# Side-chain replacements in a minibinder against a MarR-type protein

The starting design was a largely helical minibinder of 79 residues, modelled against an HTH marR-type domain-containing protein from Actinomycetes.

Target sequence: MATELTRISADLRTTMESLLGTIDDLARELVRVLGVNQTDRRALELIILAGEKSMTPGILADRLGLTAAGTTIVLNRLEKMGYVSRSLHPTDRRRVIVLATDLAARRISELLHPLLDRGGKLLASDYDAREIAFVVEFLNRTIALQQEHLDHLRELDPYPH

Starting design: SEEEENKEIIFLFLARPTFLGGFLFTIYFKYELKQLVKKFKKKDPNSKFYKFLKKAYKKVKKTNDVDEVFDDIVDFLEQ

Structure prediction before any mutation:
Amino acid sequence: MATELTRISADLRTTMESLLGTIDDLARELVRVLGVNQTDRRALELIILAGEKSMTPGILADRLGLTAAGTTIVLNRLEKMGYVSRSLHPTDRRRVIVLATDLAARRISELLHPLLDRGGKLLASDYDAREIAFVVEFLNRTIALQQEHLDHLRELDPYPH
Amino acid sequence: SEEEENKEIIFLFLARPTFLGGFLFTIYFKYELKQLVKKFKKKDPNSKFYKFLKKAYKKVKKTNDVDEVFDDIVDFLEQ
């Protein structure tokens, strides 16, 4: 009983490490297939999440830690890929705003959809609701413990140099 | 049926693993929800479901809070 639980707990740890590794690999490969580098991805992320809040090249440069010239290069690349467009600010026509197009989101969705669709169908066919609820409960308890410790760590001062 | 297809689509949407959280899932969720709004605007623009989807999409666009909108969809479907 206790020895079996210890072995299964070690298997769980190893399995979770593998899960996190494949999540990272998946994200990296999706970005590669989209045809963007890390700076372009970071810019695209900021533009997409801004949504209705207008993103300007100046704000983007500040957030990315880039010069105006460097930001222009990134925006030109993203616009050439079809992922962003530039237009005039809706209430101040002297300002340029940067908007994401649907193309990047559509491509991300198309690349992820087969995995998420098959995963959902697999869960619905191979596990009943009670089994899925148990996994959810276990993960939520683990997250809550880690969140409490994270809150504790955030209250600490950094160790001195 | 249409209702069964809608529930299956929403179930797959809701039953998806959470290990693709963060930026990528937020982008995916917003895009798919937008497509559902467009689809049901054409199929049944007067339905309660369409009107709910439209409100949900506006909310996720404004807040980027995928989890809250996800819960709203589940609550709507379980009525």
């Amino acid at each position: 009983m206790a020895t079996e639980l210890t072995r299964i707990s070690a298997d769980l740890r190893t399995t979770m490490e593998s899960l996190l590794g494949t999540i990272d690999d998946l994200a990296r490969e999706l970005v590669r297939v989209l045809g963007v580098n890390q700076t372009d991805r970071r810019a695209l992320e900021l533009i997409i999440l801004a949504g209705e809040k207008s993103m300007t090249p100046g704000i983007l440069a500040d957030r990315l830690g880039l010069t105006a010239a460097g930001t222009t290069i990134v925006l030109n690349r993203l616009e050439k890929m079809g992922y962003v467009s530039r237009s005039l600010h809706p209430t101040d026509r002297r300002r340029v705003i940067v908007l994401a197009t649907d193309l990047a989101a559509r491509r991300i969705s198309e690349l992820l959809h087969p995995l998420l669709d098959r995963g959902g169908k697999l869960l619905a066919s191979d596990y009943d609701a009670r089994e899925i609820a148990f996994v959810v409960e276990f993960l939520n308890r683990t997250i809550a413990l880690q969140q409490e410790h994270l809150d504790h760590l955030r209250e600490l001062d950094p160790y001195p140099h | 049926s249409e209702e069964e297809e809608n529930k299956e689509i929403i179930f797959l949407f809701l039953a998806r693993p959470t290990f693709l959280g963060g930026f990528l899932f937020t982008i995916y969720f917003k895009y798919e929800l937008k497509q559902l709004v467009k689809k049901f605007k054409k199929k049944d623009p007067n339905s309660k479901f369409y009107k709910f989807l439209k409100k949900a999409y506006k909310k996720v666009k404004k807040t980027n809070d995928v989890d809250e909108v996800f819960d709203d969809i589940v609550d709507f479907l379980e009525q």

The binder's second helix supplied much of the interface. Its Leu24, Ile27, Tyr28 and Tyr31 lay along the target helix that runs through Ala105, Ile108, Ser109 and Leu112, while its Phe23 rested against target Glu45. The first helix added mostly nonpolar contacts. Among the polar links, binder Lys34 and Lys61 formed salt bridges with target Asp102 and Glu52, and binder Asn64 hydrogen-bonded to the backbone of target Leu49.

All structures and effects on binding described here came from computation, not from experiment.

## 1. Phe23 to tryptophan

Tryptophan in place of Phe23 ranked higher than the starting design. The phenylalanine had packed only against target Glu45, whereas the larger indole also reached Val31, Arg41, Leu44, Ile48 and Leu49. It probably filled a largely nonpolar space that the smaller ring had left open. Binder Thr26, Ile27 and Asn64 also gained contacts, with target Ile48, Ala104 and Gly51 respectively. This variant became the reference, the design on which further replacements were made and judged.

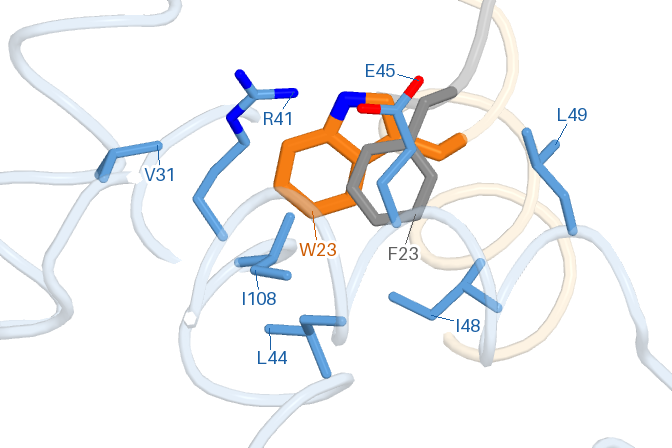
Binder Phe23 (gray) and its tryptophan replacement (orange) are shown with target residues (blue) including Arg41, Glu45, Ile48 and Leu49. Here and below, any dashes link polar atoms that lie close in one sampled model; the text follows the consensus of the predictions, so the two can differ.

## 2. Glu3 to aspartate

Aspartate in place of Glu3 was predicted to be neutral, and the reference was retained. The replacement shortened an acidic side chain near the start of the first helix, where neither residue made steady contact with the target.

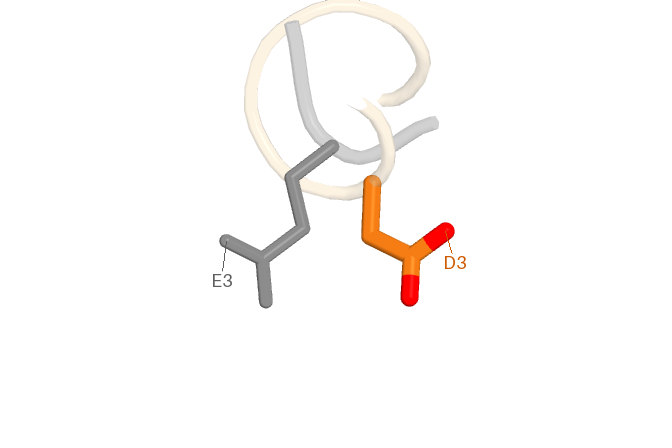
Aspartate replaces binder Glu3, with no target residue near enough to be drawn.

## 3. Glu32 to glutamine

Glutamine in place of Glu32 left the ranking about the same and was not adopted. The second-helix glutamate had hydrogen-bonded to target Ser109, while the amide only grazed Ser109 and His113. Binder Tyr28 gained a hydrogen bond to target His113, which may have offset the loss.

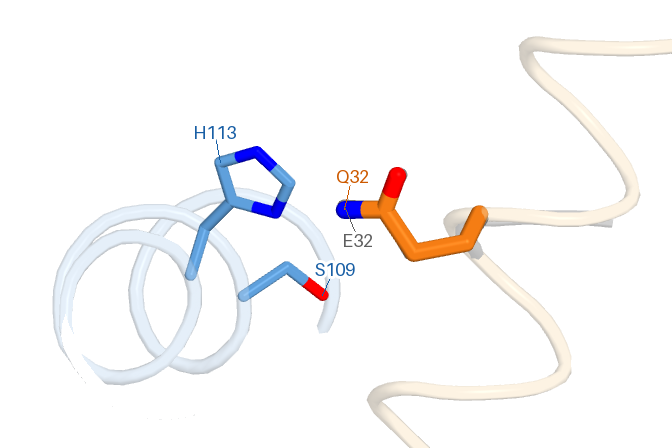
Glutamine replaces binder Glu32 beside target Ser109 and His113.

## 4. Phe11 to leucine

With leucine in place of Phe11, the variant ranked about level with the reference and was set aside. The first-helix ring had rested on target Ala124, but leucine only brushed Leu116, Gly120 and Ala124. Elsewhere, binder Thr18 met target Leu116 and binder Lys61 paired with target Glu52, possibly compensating for the looser packing.

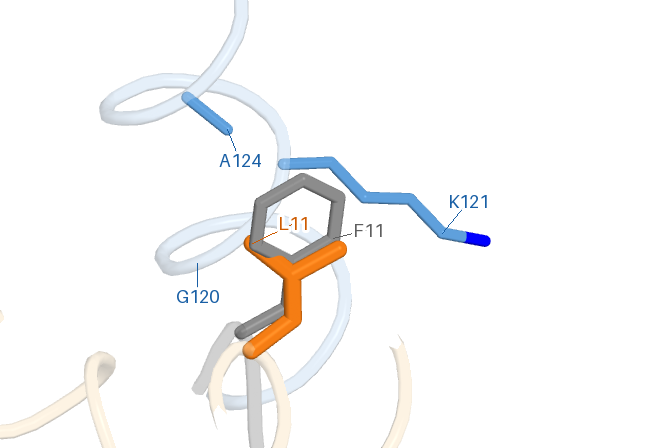
Leucine replaces binder Phe11 near target Gly120, Lys121 and Ala124.

## 5. Tyr28 to leucine and Tyr31 to aspartate

Leucine in place of Tyr28, together with aspartate in place of Tyr31, gave a far poorer predicted binder, and both were discarded. Tyr28 had covered target Ser109, Leu112, His113 and Leu116, and Tyr31 had covered Ala105, Arg106 and Ser109. The variant could not be placed reliably on the target. Removing two broad rings from one helical face, while adding a charge, probably undermined the packing, although the two effects could not be separated.

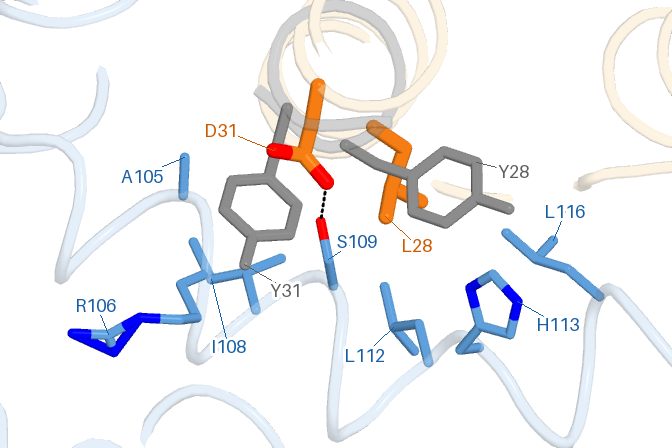
Leucine and aspartate replace binder Tyr28 and Tyr31 along target Ala105, Arg106, Ser109, Leu112, His113 and Leu116.

## 6. Arg16 to leucine

Leucine in place of Arg16 was predicted to be tolerated, without displacing the reference. The first-helix arginine had packed against target Leu116, which leucine scarcely reached, and binder Glu32 gained a hydrogen bond to target His113. A more hydrophobic side chain thus did not ensure closer packing on a hydrophobic neighbour.

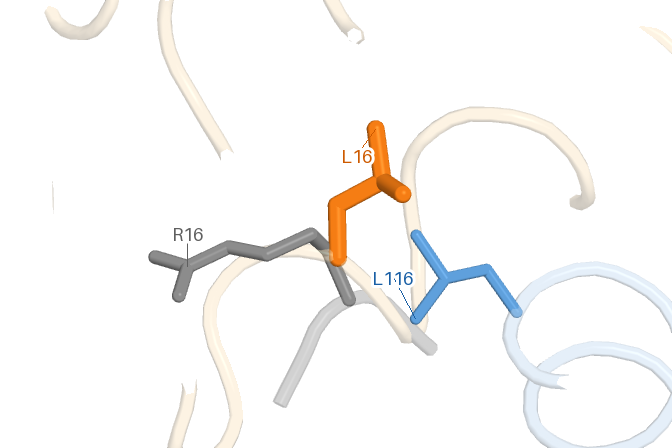
Leucine replaces binder Arg16 next to target Leu116.

## 7. Leu24 to serine

Serine in place of Leu24 caused a large predicted loss and was rejected. The leucine had extended from the second helix onto target Leu30, and without it no dependable binding arrangement emerged. A small, polar serine probably left this nonpolar patch poorly covered.

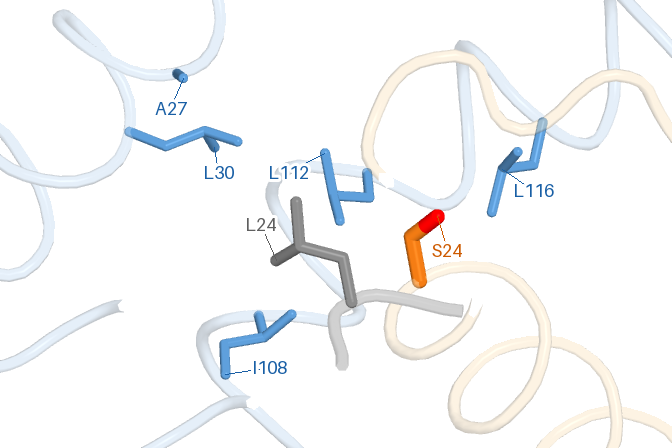
Serine replaces binder Leu24 among target Ala27, Leu30, Ile108, Leu112 and Leu116.

## 8. Glu32 to arginine

Arginine in place of Glu32 made little difference to the ranking, so the reference stood. The hydrogen bond to target Ser109 gave way to a glancing contact with His113, and binder Tyr28 again bonded to that histidine. Since acidic, neutral and basic residues fared alike, charge at this position appeared unimportant.

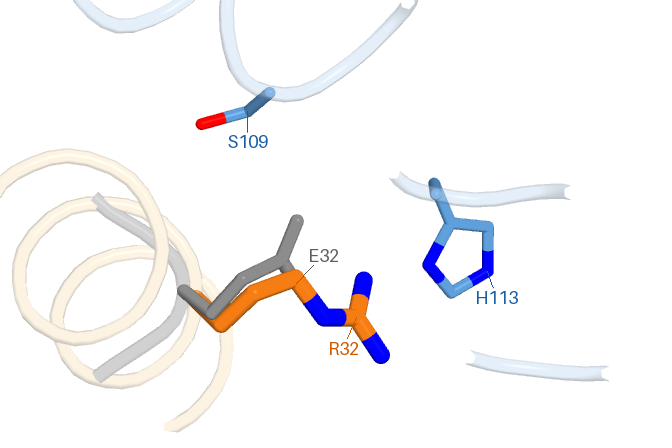
Arginine replaces binder Glu32 near target Ser109 and His113.

## 9. Thr63 to serine

Serine in place of Thr63 was predicted to be neutral and was not carried forward. This third-helix threonine had no stable target contact, and serine only skimmed target Lys53. The lost methyl group apparently contributed little to the interface.

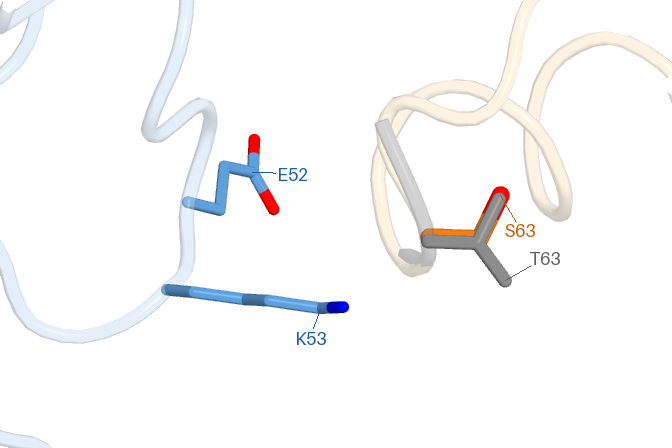
Serine replaces binder Thr63 near target Glu52 and Lys53.

## 10. Phe19 to methionine

Methionine in place of Phe19 ranked alongside the reference, which was kept. The first-helix phenylalanine had contacted target Leu19 and Ile23, and methionine retained only Ile23. A flexible nonpolar chain seemed an adequate substitute for the ring.

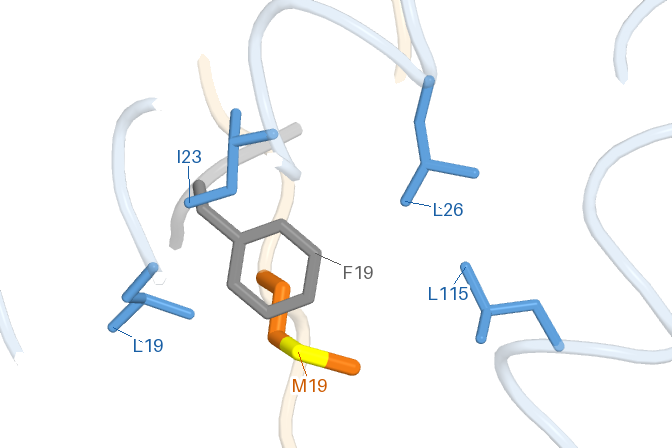
Methionine replaces binder Phe19 beside target Leu19, Ile23, Leu26 and Leu115.

## 11. Arg16 to phenylalanine

Phenylalanine in place of Arg16 brought neither a predicted gain nor a loss, and was not retained. Packing shifted from target Leu116 to Gly119 and Leu123, farther along the same helix, and binder Lys61 formed a salt bridge with target Glu52. As with leucine, a nonpolar residue here offered no evident advantage.

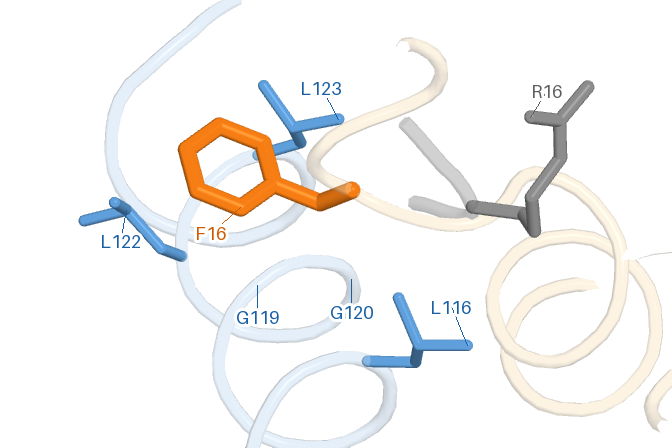
Phenylalanine replaces binder Arg16 near target Leu116, Gly119 and Leu123.

## 12. Glu3 to aspartate and Thr26 to valine

Aspartate in place of Glu3 and valine in place of Thr26 were together predicted to be neutral, leaving the reference unchanged. Binder position 3 still lacked steady contact. In the second helix, valine lay against target Ile48 as the similarly shaped threonine had, and binder Leu24 gained a contact with target Ile108.

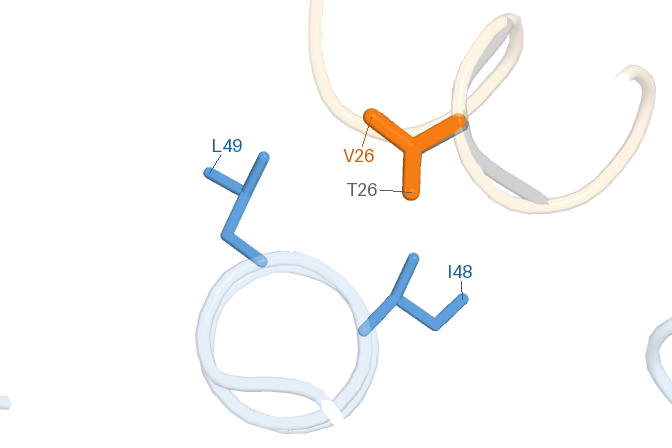
Valine replaces binder Thr26 beside target Ile48 and Leu49.

## 13. Leu24 to isoleucine

Isoleucine in place of Leu24 ranked about the same as the reference and was not adopted. Packing on target Leu30 gave way to light contacts with Ala27, Leu30, Ile108 and Leu112. Set beside the serine variant, this suggested that nonpolar bulk mattered more here than exact branching.

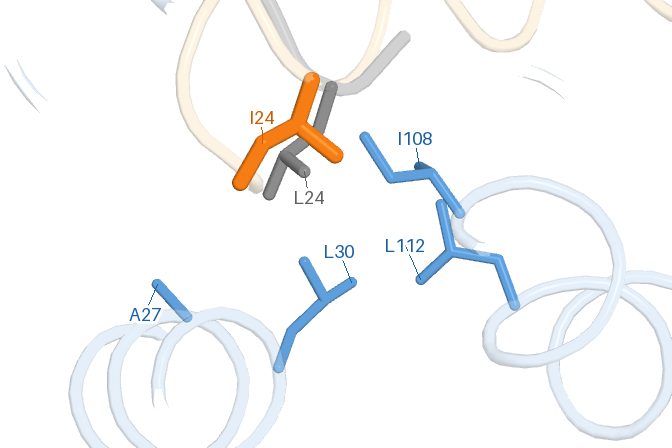
Isoleucine replaces binder Leu24 among target Ala27, Leu30, Ile108 and Leu112.

## 14. Pro17 to valine and Phe49 to tyrosine

Valine in place of Pro17, combined with tyrosine in place of Phe49, produced a better predicted binder that became the reference. The proline had lightly touched target Leu116, but valine made no steady contact, and neither did either ring at binder position 49 in the third helix. Direct contacts therefore did not explain the result.

Binder Arg16, however, gained a salt bridge with target Asp117. Removing the adjacent proline may have let the first helix settle differently, but neither replacement was tested alone, so neither could be credited.

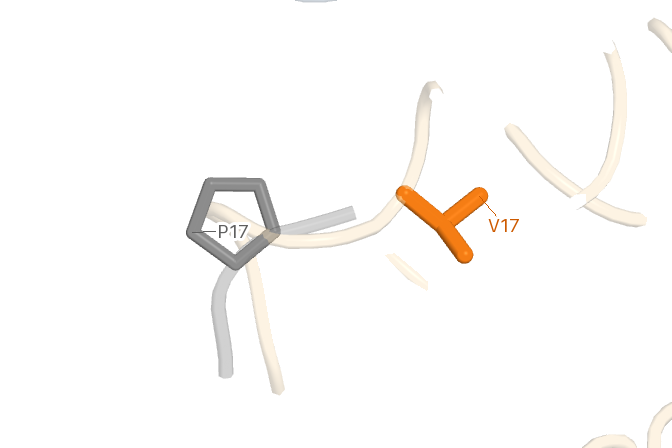
Valine replaces binder Pro17, with the earlier binder overlaid on the new pose and no target residue close enough to be drawn.

## 15. Thr26 to valine

Valine in place of Thr26, this time alone, was predicted to be advantageous and entered the reference. Both residues packed against target Ile48, and exchanging a hydroxyl for a methyl plausibly suited that nonpolar partner. Binder Trp23 gained contact with target Ile108, while binder Tyr28 lost target Leu112. Because the same replacement had brought no predicted gain in variant 12, its value seemed to depend on the surrounding sequence, which now included Val17 and Tyr49 and kept Glu3.

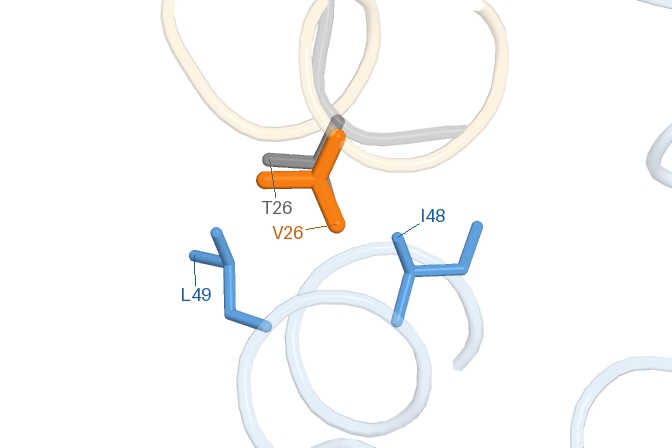
Valine replaces binder Thr26 next to target Ile48 and Leu49.

## 16. Lys34 to phenylalanine and Asn64 to histidine

Phenylalanine in place of Lys34, with histidine in place of Asn64, ranked far lower, and neither was kept. The salt bridge to target Asp102 disappeared, and phenylalanine found no steady partner. In the binder loop, histidine kept the hydrogen bond to the backbone of target Leu49 but lost the one to Ile48, while its packing spread from Gly51 to include Leu49 and Ala50. Either lost polar link could have contributed.

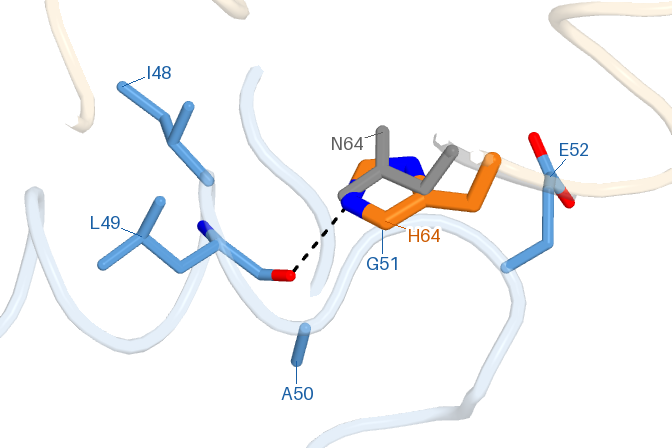
Histidine replaces binder Asn64 beside target Ile48, Leu49, Ala50, Gly51 and Glu52.

## 17. Lys34 to proline

Proline in place of Lys34 was predicted to be strongly deleterious, and the reference stood. Proline made no steady target contact, so the salt bridge to target Asp102 was again lost. Both variants at this position pointed to a role for that charge pair, although proline, which lacks a backbone amide hydrogen, may also have disrupted the second helix.

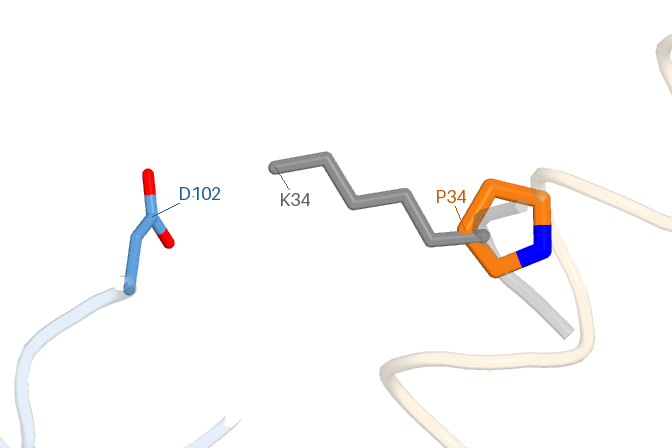
Proline replaces binder Lys34 opposite target Asp102.

## 18. Phe19 to arginine

Arginine in place of Phe19 made a much poorer predicted binder and was discarded. In this reference the ring lay against target Gly119. Arginine contacted both Gly119 and Leu116, but binder Phe11 and Thr18 lost their packing on target Ala124 and Leu123. Methionine had been tolerated in an earlier reference, so the likely difficulty was a charge on a nonpolar surface, which may have shifted the first helix.

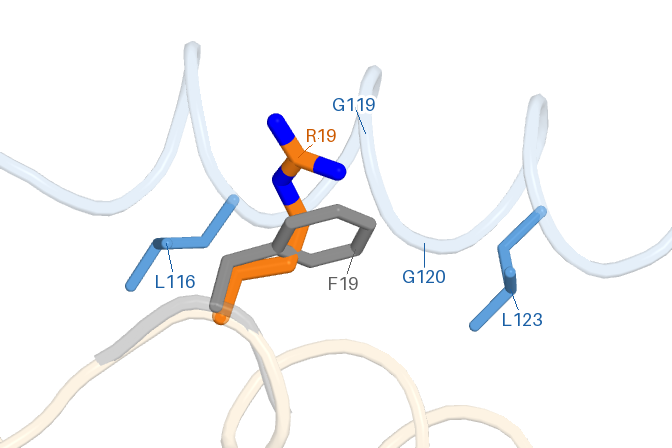
Arginine replaces binder Phe19 near target Leu116, Gly119, Gly120 and Leu123.

## 19. Ile27 to tyrosine

Tyrosine in place of Ile27 was predicted to be severely damaging and was not adopted. It kept the contacts with target Ile48, Ala105 and Ile108, added Ala104, and hydrogen-bonded to the Ala105 backbone. However, binder Val26 lost target Ile48, and binder Asn64 lost both its bond to the Ile48 backbone and its contact with Gly51. The larger ring probably pushed these neighbours away, at a cost that outweighed its own new contacts.

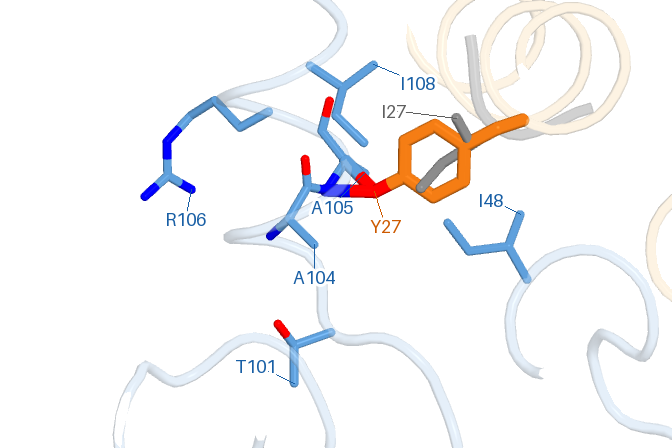
Tyrosine replaces binder Ile27 among target Ile48, Ala104, Ala105 and Ile108.

## The final design

Variant 15 was the best overall and ranked far higher than the starting design, with a confidently predicted interface. It carried valine in place of Pro17, tryptophan in place of Phe23, valine in place of Thr26 and tyrosine in place of Phe49.

Final sequence: SEEEENKEIIFLFLARVTFLGGWLFVIYFKYELKQLVKKFKKKDPNSKYYKFLKKAYKKVKKTNDVDEVFDDIVDFLEQ

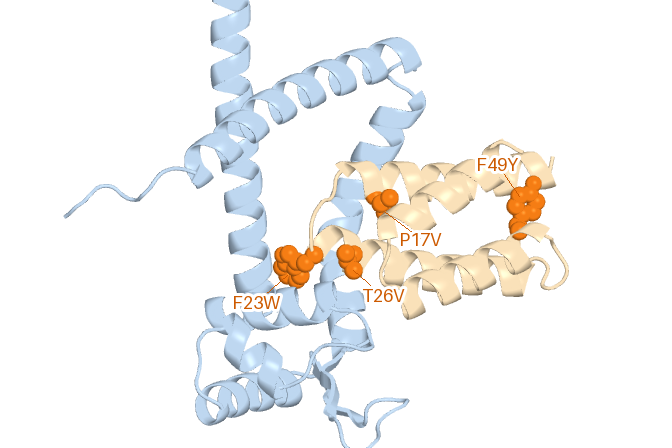
The final complex is shown with the target in pale blue, the binder in pale orange and the side chains that differ from the start as orange spheres.

## What the predictions favored

The predictions favored a binder whose second helix presented a closely fitted nonpolar face to the target surface around Ile48, Ile108 and Leu112. On the binder, this meant a large aromatic residue at position 23, leucine or isoleucine at 24, valine at 26 in the final context, and a compact aliphatic residue at 27. Binder Tyr28 and Tyr31, tested only as a pair, extended this face along the target helix from Ala105 to Leu116.

Around that core, the favored design kept a nonpolar residue at binder position 19, paired binder Lys34 and Arg16 with target Asp102 and Asp117, and bonded binder Asn64 to the target backbone at Ile48 and Leu49. Binder Val17 and Tyr49 were jointly predicted to be beneficial without steady target contact. Binder positions 3, 11, 32 and 63 tolerated the replacements tried, as did 16 before its salt bridge formed.

The predictions disfavored a small polar residue at binder position 24, arginine at 19, a bulky ring at 27, removal of both interface tyrosines, and the variants that gave up Lys34. Extra contacts at one position brought no predicted gain where neighbouring residues lost several of theirs.